Sidechain swaps in a minibinder against a Cytophaga enzyme of heme biosynthesis

Target: MNRLEYLLQLHQEQPEDPFLLYGIALEYQKSESPETSSVFDQLLTTFPSYLPTYYQAAAYFSEGGLHEKALTIYTIGIELAQQQNELKTLAELKNAKQNLEIDLM

Starting binder: SEEEILEIFAPLIAKVKALANGLGPAELEDLLQELWQAFDDGDYEAFLASLRRRRRRRRRRRRRRRRRRR

In silico complex, binder last:
Amino acid sequence: MNRLEYLLQLHQEQPEDPFLLYGIALEYQKSESPETSSVFDQLLTTFPSYLPTYYQAAAYFSEGGLHEKALTIYTIGIELAQQQNELKTLAELKNAKQNLEIDLM
Amino acid sequence: SEEEILEIFAPLIAKVKALANGLGPAELEDLLQELWQAFDDGDYEAFLASLRRRRRRRRRRRRRRRRRRR
């Protein structure tokens, strides 16, 4: 059984756990699966307080050319990181958002 | 078997989730890579040793922050 098969089985058994779905998104992204975008969207809508999603999803959508969507995700993630007092994540999200804004000039 | 894999790695998943709290994006990525490398290798004891080293580093950083506040 490979990693993706194991993660899918765990997620099926524990659908409320965003950690497992996040792992699935990363495996799909790594294999360039067309399902990647839908899994990141599911994380953002079903688990909006799961902070790790925001950095990875925004980077993914930005690389795919969806720059306005990526900026929105970074902005929400920054607010959430502040609310959760997650200073390392806050700094990384701000940096990534600023870099994208510069690239779009 | 699937049941054997679940029994071996399910407790490891729980430990990783606990350690993931407070990690920045890069640190979380490193932790997940170590977990899945242990899964691919079938060697969870090396991964457990790695988790113990991570917990000791967190405790040392917290002690140094408290001393630097003086």

The site is mostly helical. The target offers a nonpolar patch of Y6, L7, L10, F19, L20, Y22 and L26, with the charged R3, D17, E27 and K30 around it, and continues through P52, Y55, K88, T89 and E92. The starting binder meets it mainly with helices 1 and 2. Every structure and binding outcome here comes from computation, and none from experiment. All swaps are in the binder, and each mutant is compared with the baseline, the best design so far.

1. How does L23F/F39L compare with the starting binder? Prediction: It is expected to be a much weaker binder. In the baseline, the binder's loop residue L23 only grazes target T89, while its F39, on helix 2, rests against target N2, R3 and Y6. The mutant cannot be placed reliably on the target, so there are no new contacts to show which swap is responsible. The starting binder remains the baseline.

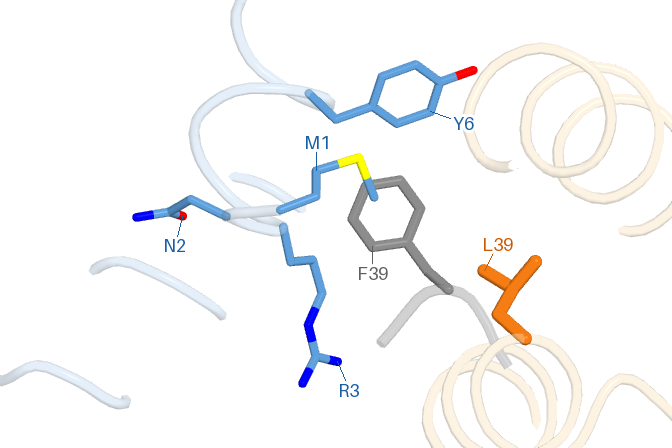
F39L beside target M1, N2, R3 and Y6; in all close-ups the old side chain is gray, the new one orange and the target's residues blue. Each close-up shows one of several predicted models, with close polar atoms joined by dashes; the text counts only contacts that most of the models share.

2. What comes of A26S/D41S, both on helix 2? Prediction: This mutant is expected to be a stronger binder. The binder's A26 has no lasting contact, whereas S26 forms a hydrogen bond to target E92. A small hydroxyl donor suits a carboxylate, and since position 41 stays clear of the target either way, this bond is the likelier explanation, though neither swap is tested alone. Both enter the baseline.

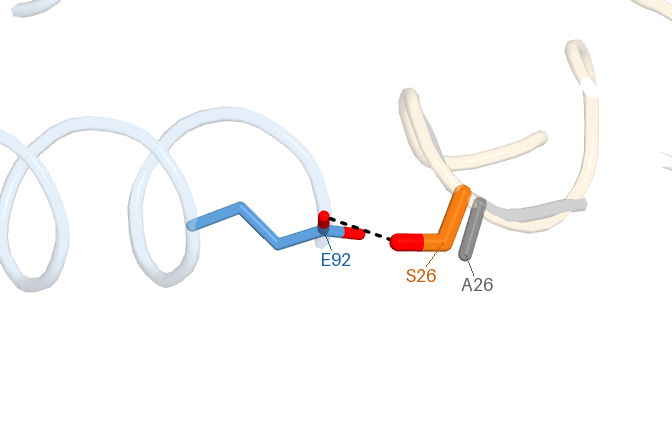
A26S with target E92.

3. What is the effect of G24T/W36F? Prediction: The pair is expected to make a weaker binder. In the binder's loop, T24 lies against target K88 and E92 and hydrogen-bonds to E92, where glycine hardly reaches them. On helix 2, the smaller ring of F36 keeps target R3 and L7 and adds E27, but gives up Y6. The binder's F39 also leaves target Y6, and its E27 loses a salt bridge to target K88. These losses may outweigh the gains, and the baseline stands.

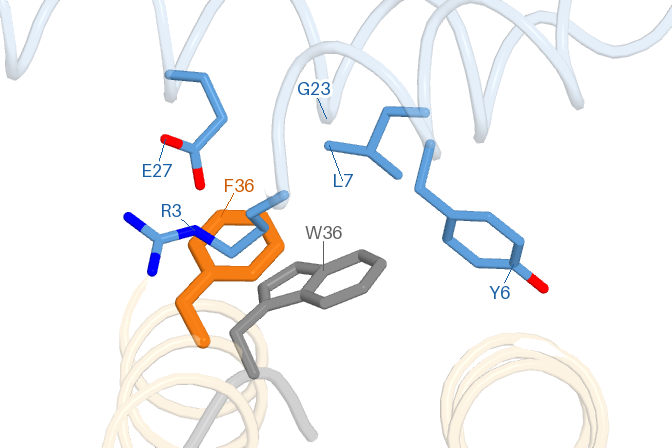
W36F among target R3, Y6, L7, G23 and E27.

4. How does L6F/R65D fare? Prediction: It is expected to be about as strong a binder as the baseline. On helix 1, the binder's F6 keeps leucine's contact with target Y6 and extends to L10, but its W36 loses Y6, so the changes may cancel. Position 65, on helix 3, makes no stable contact with either charge. Neither swap is kept.

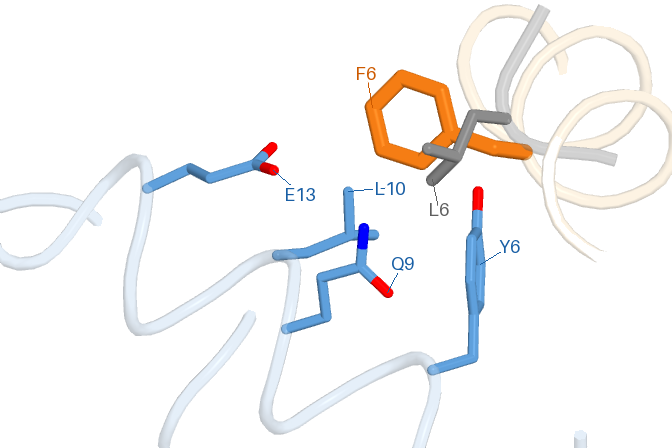
L6F near target Y6, Q9, L10 and E13.

5. What happens with I13Y/S26H? Prediction: A much weaker binder is expected. On helix 1, the binder's I13 touches target Y6 and F19; Y13 instead meets L7, F19 and L20 and hydrogen-bonds to the F19 backbone. The binder's H26 trades the bond to target E92 for one to Y55, and its L32 loses target F19. Placing a hydroxyl among nonpolar residues could be costly, as could abandoning E92. The baseline is unchanged.

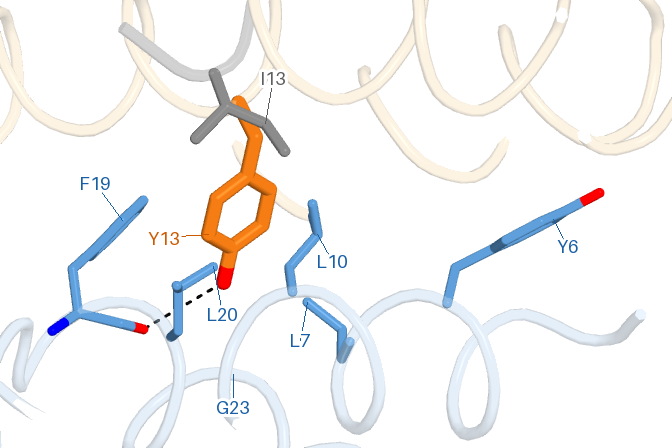
I13Y among target Y6, L7, L10, F19, L20 and G23.

6. Where does I13F/F39T lead? Prediction: It is expected to be a stronger binder. The binder's F13 spreads over target L7, L10, F19 and L20, a nonpolar cluster well suited to a hydrocarbon ring. Its T39 just brushes target R3, giving up phenylalanine's contacts with N2 and Y6. The binder shifts, bringing its I5 against target N2 and R3 and its L6 against M1. Fuller burial at 13 plausibly helps, and less bulk at 39 may permit the shift. Both swaps are carried forward.

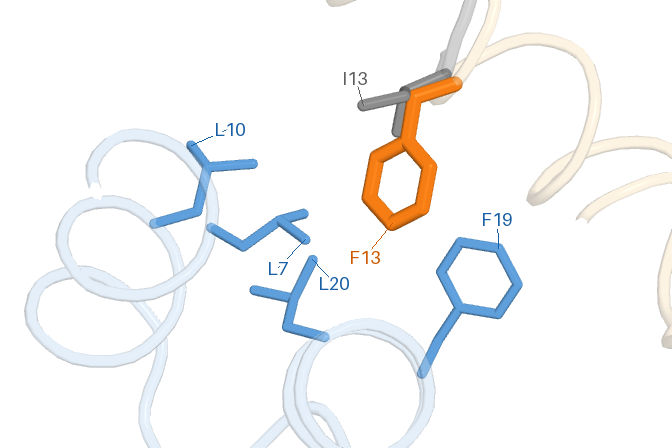
I13F with target L7, L10, F19 and L20, the old binder laid onto the new pose.

7. What does F13I/W36F do to this baseline? Prediction: The result is expected to be a much weaker binder. The binder's I13 holds only target F19, letting go of L7, L10 and L20. Its F36 keeps target R3 but loses L7, G23 and K30, along with the hydrogen bond to E27 that tryptophan's ring NH can donate. Shrinking both side chains probably leaves the nonpolar patch poorly covered, especially as neither now reaches target L7. The swaps are dropped.

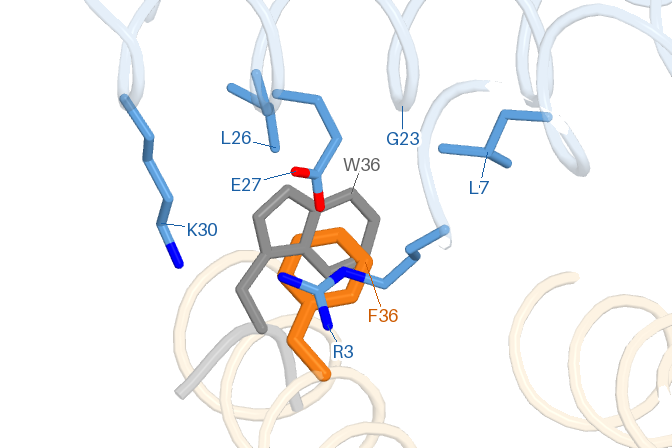
W36F beside target R3, L7, G23, L26, E27 and K30.

8. How does F13L/S26A compare? Prediction: This one is expected to be a weaker binder. Like isoleucine, the binder's L13 reaches only F19 of the target's cluster. Its A26 retains target Y55 and a backbone hydrogen bond to E92, but lacks serine's side-chain bond to that residue. Either loss could account for the outcome. The baseline keeps F13 and S26.

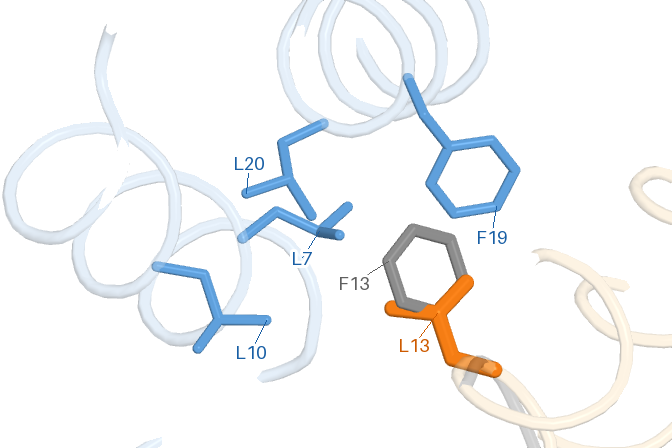
F13L with target L7, L10, F19 and L20.

9. What does G24T/W36F give when the baseline carries F13 and T39? Prediction: Here it is expected to be a stronger binder. The binder's T24 again adds contact with target K88 and a hydrogen bond to E92. Its F36 loses target L7, G23 and the bond to E27, but lies against R3, L26, E27 and K30, while its A20 gains target F19 and its E29 gains target L26. The salt bridge to target K88 disappears, as in mutant 3, so the opposite outcome presumably reflects the altered surroundings: F13 now covers target L7, and W36 has no Y6 contact to lose. Both swaps join the baseline.

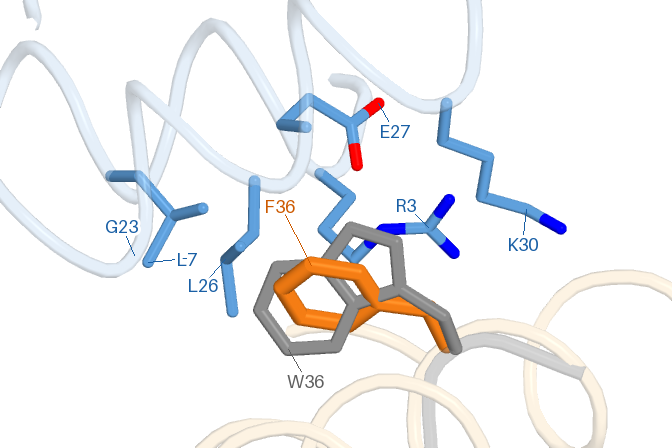
W36F among target R3, L7, G23, L26, E27 and K30.

10. What follows from E2A/L32V? Prediction: It is expected to be neither a stronger nor a weaker binder. At the start of helix 1, the binder's A2 keeps little of glutamate's contact with target M1. On helix 2, its shorter V32 holds target F19 and L26 but misses Y22, while its F36 regains target L7. Modest trimming seems tolerated here, but the baseline stays as it is.

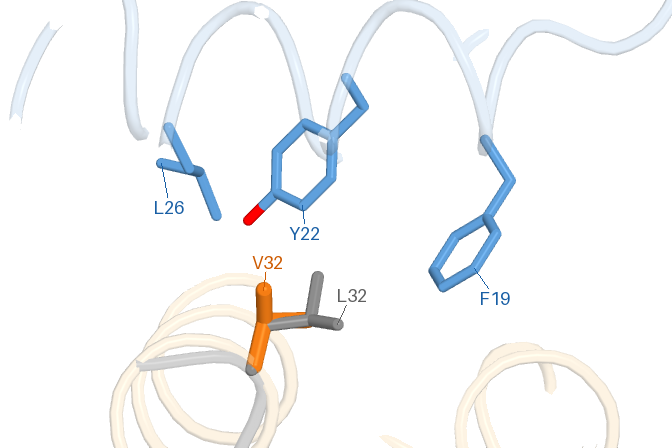
L32V with target F19, Y22 and L26.

11. What is the outcome of A10V/T39L? Prediction: This mutant is expected to be a much weaker binder. On helix 1, the binder's V10 touches target Y6 just as alanine does, and its L39 makes fuller contact with target R3 than threonine. Yet binder L6 loses target M1, binder F13 loses target L10, and binder A20 loses target F19. Added bulk at either position may nudge helix 1 out of place. Neither swap is retained.

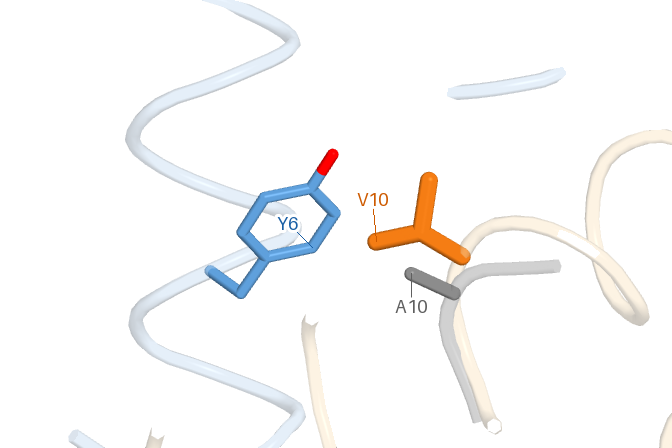
A10V next to target Y6.

12. How does F9Y/F13Y, both on helix 1, perform? Prediction: Again, a much weaker binder is expected. The binder's Y9 keeps target R3 and Y6 but loses L7. Its Y13 gains a hydrogen bond to the target's F19 backbone but loses L10 and L20. Each swap adds only a hydroxyl, which suggests that this patch accommodates polar ring tips poorly. That fits mutant 5, though Y13 is never tested alone. The baseline keeps both phenylalanines.

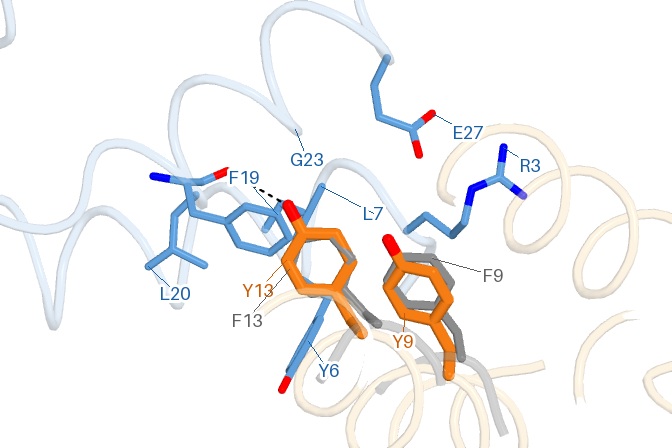
F13Y and F9Y with target R3, Y6, L7, F19, L20, G23 and E27.

13. What does I5V/L32Y bring? Prediction: It is expected to be a weaker binder. On helix 1, the binder's V5 keeps target N2 and Y6 but falls short of R3. Its Y32 adds target G23 to leucine's contacts, yet its E29 loses target L26 and its F36 loses a backbone hydrogen bond to target R3. The larger ring may displace its neighbors on helix 2, or the shorter side chain at 5 may be the cost. The baseline holds.

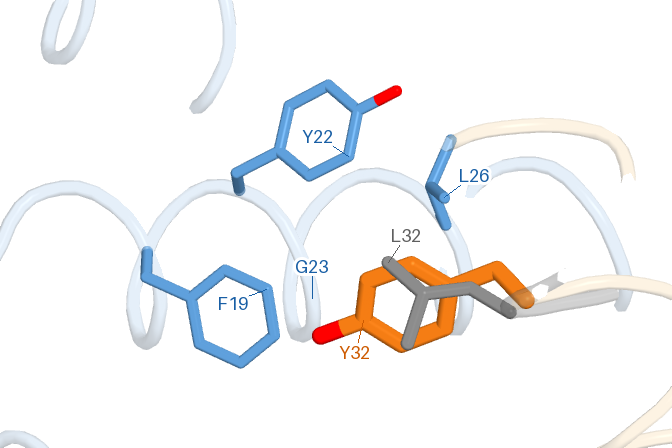
L32Y against target F19, Y22, G23 and L26.

14. What happens with S26D/L32M? Prediction: These swaps are expected to yield a much weaker binder. The binder's D26 loses target Y55 and the hydrogen bonds to E92, and sets a negative charge beside that glutamate. Its M32 keeps target F19 and L26 but loses Y22. Valine loses the same contact in mutant 10 with no overall change, so charge repulsion is the likelier cause. Both swaps are set aside.

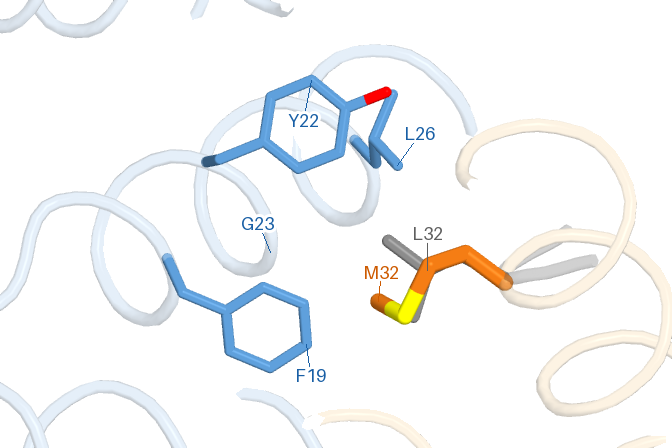
L32M near target F19, Y22, G23 and L26.

15. How does A10V/P25G fare? Prediction: A weaker binder is expected. At the start of helix 2, the binder's P25 nestles against target P52, Y55 and T89, whereas glycine only skims this area and leaves the backbone more flexible. The binder's V10 still touches target Y6, but its I5 loses target N2, R3 and Y6. Both the missing ring and a disturbed helix 1 may contribute. The baseline is retained.

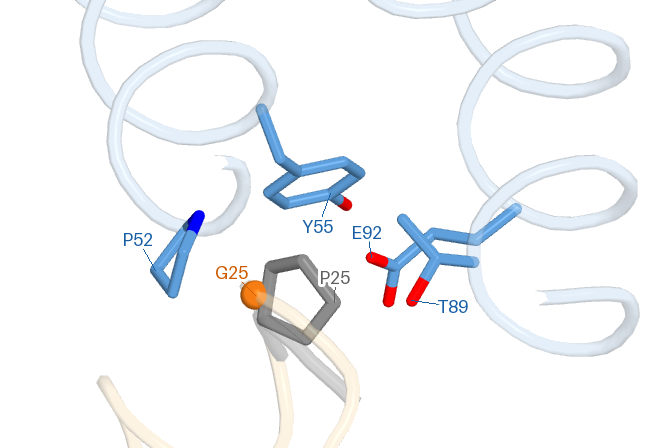
P25G with target P52, Y55, T89 and E92.

16. What is the effect of E29L/D40K, both on helix 2? Prediction: It is expected to be a much weaker binder. The binder's L29 touches target L26 and Q56, as glutamate does. Its D40 forms salt bridges with target R3 and K30, but K40 finds no lasting partner, and its I5 loses target N2 and R3. Reversing the charge beside these basic residues is the more probable cause. Neither swap is adopted.

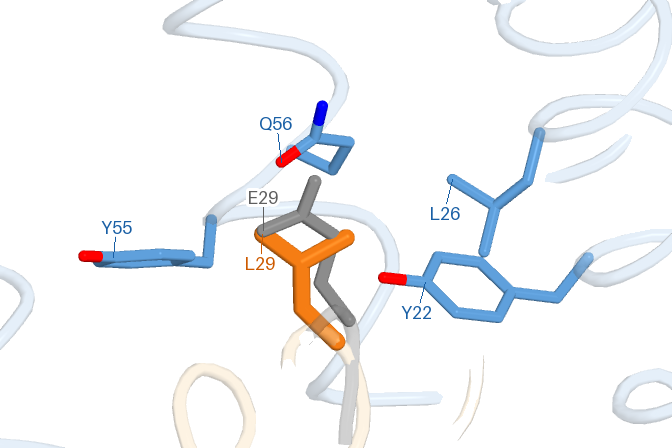
E29L beside target Y22, L26, Y55 and Q56.

The best design overall is mutant 9, which carries I13F/G24T/A26S/W36F/F39T/D41S. It is expected to be a much stronger binder than the starting design, and its interface is predicted with confidence.

Final binder: SEEEILEIFAPLFAKVKALANGLTPSELEDLLQELFQATDSGDYEAFLASLRRRRRRRRRRRRRRRRRRR

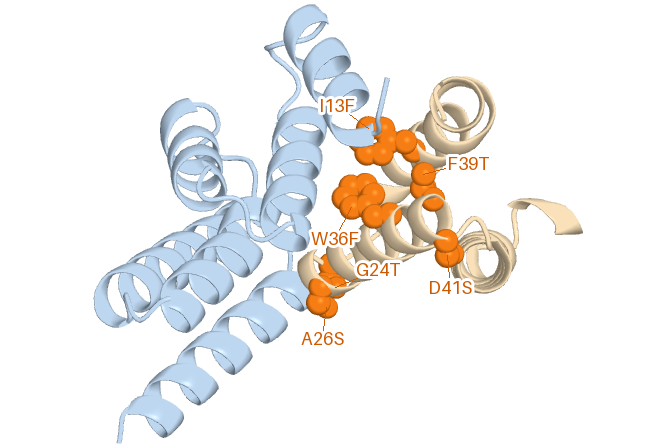
The whole final complex, with the target pale blue, the binder pale orange and side chains that differ from the start as orange spheres.

What this target wants must be inferred from paired swaps. At the core, the predictions favor phenylalanine at binder position 13, covering target L7, L10, F19 and L20, with another at 9 against target R3, Y6 and L7. Binder 32 suits a medium nonpolar side chain over target F19 and L26. Phenylalanine at binder 36 is favored only in company with F13, T24 and T39.

Around that core, the predictions favor small hydroxyl side chains at binder 24 and 26 to bond with target E92, with proline between them against target P52, Y55 and T89. They also favor an acid at binder 40 for target R3 and K30, and small residues at binder 10 and 39. Designs are predicted to fare worse with tyrosine at binder 9, 13 or 32, aliphatic side chains at 13, valine at 10, leucine at 39 or glycine at 25. Charges that match their neighbors on the target, such as aspartate at binder 26 or lysine at binder 40, also look best avoided.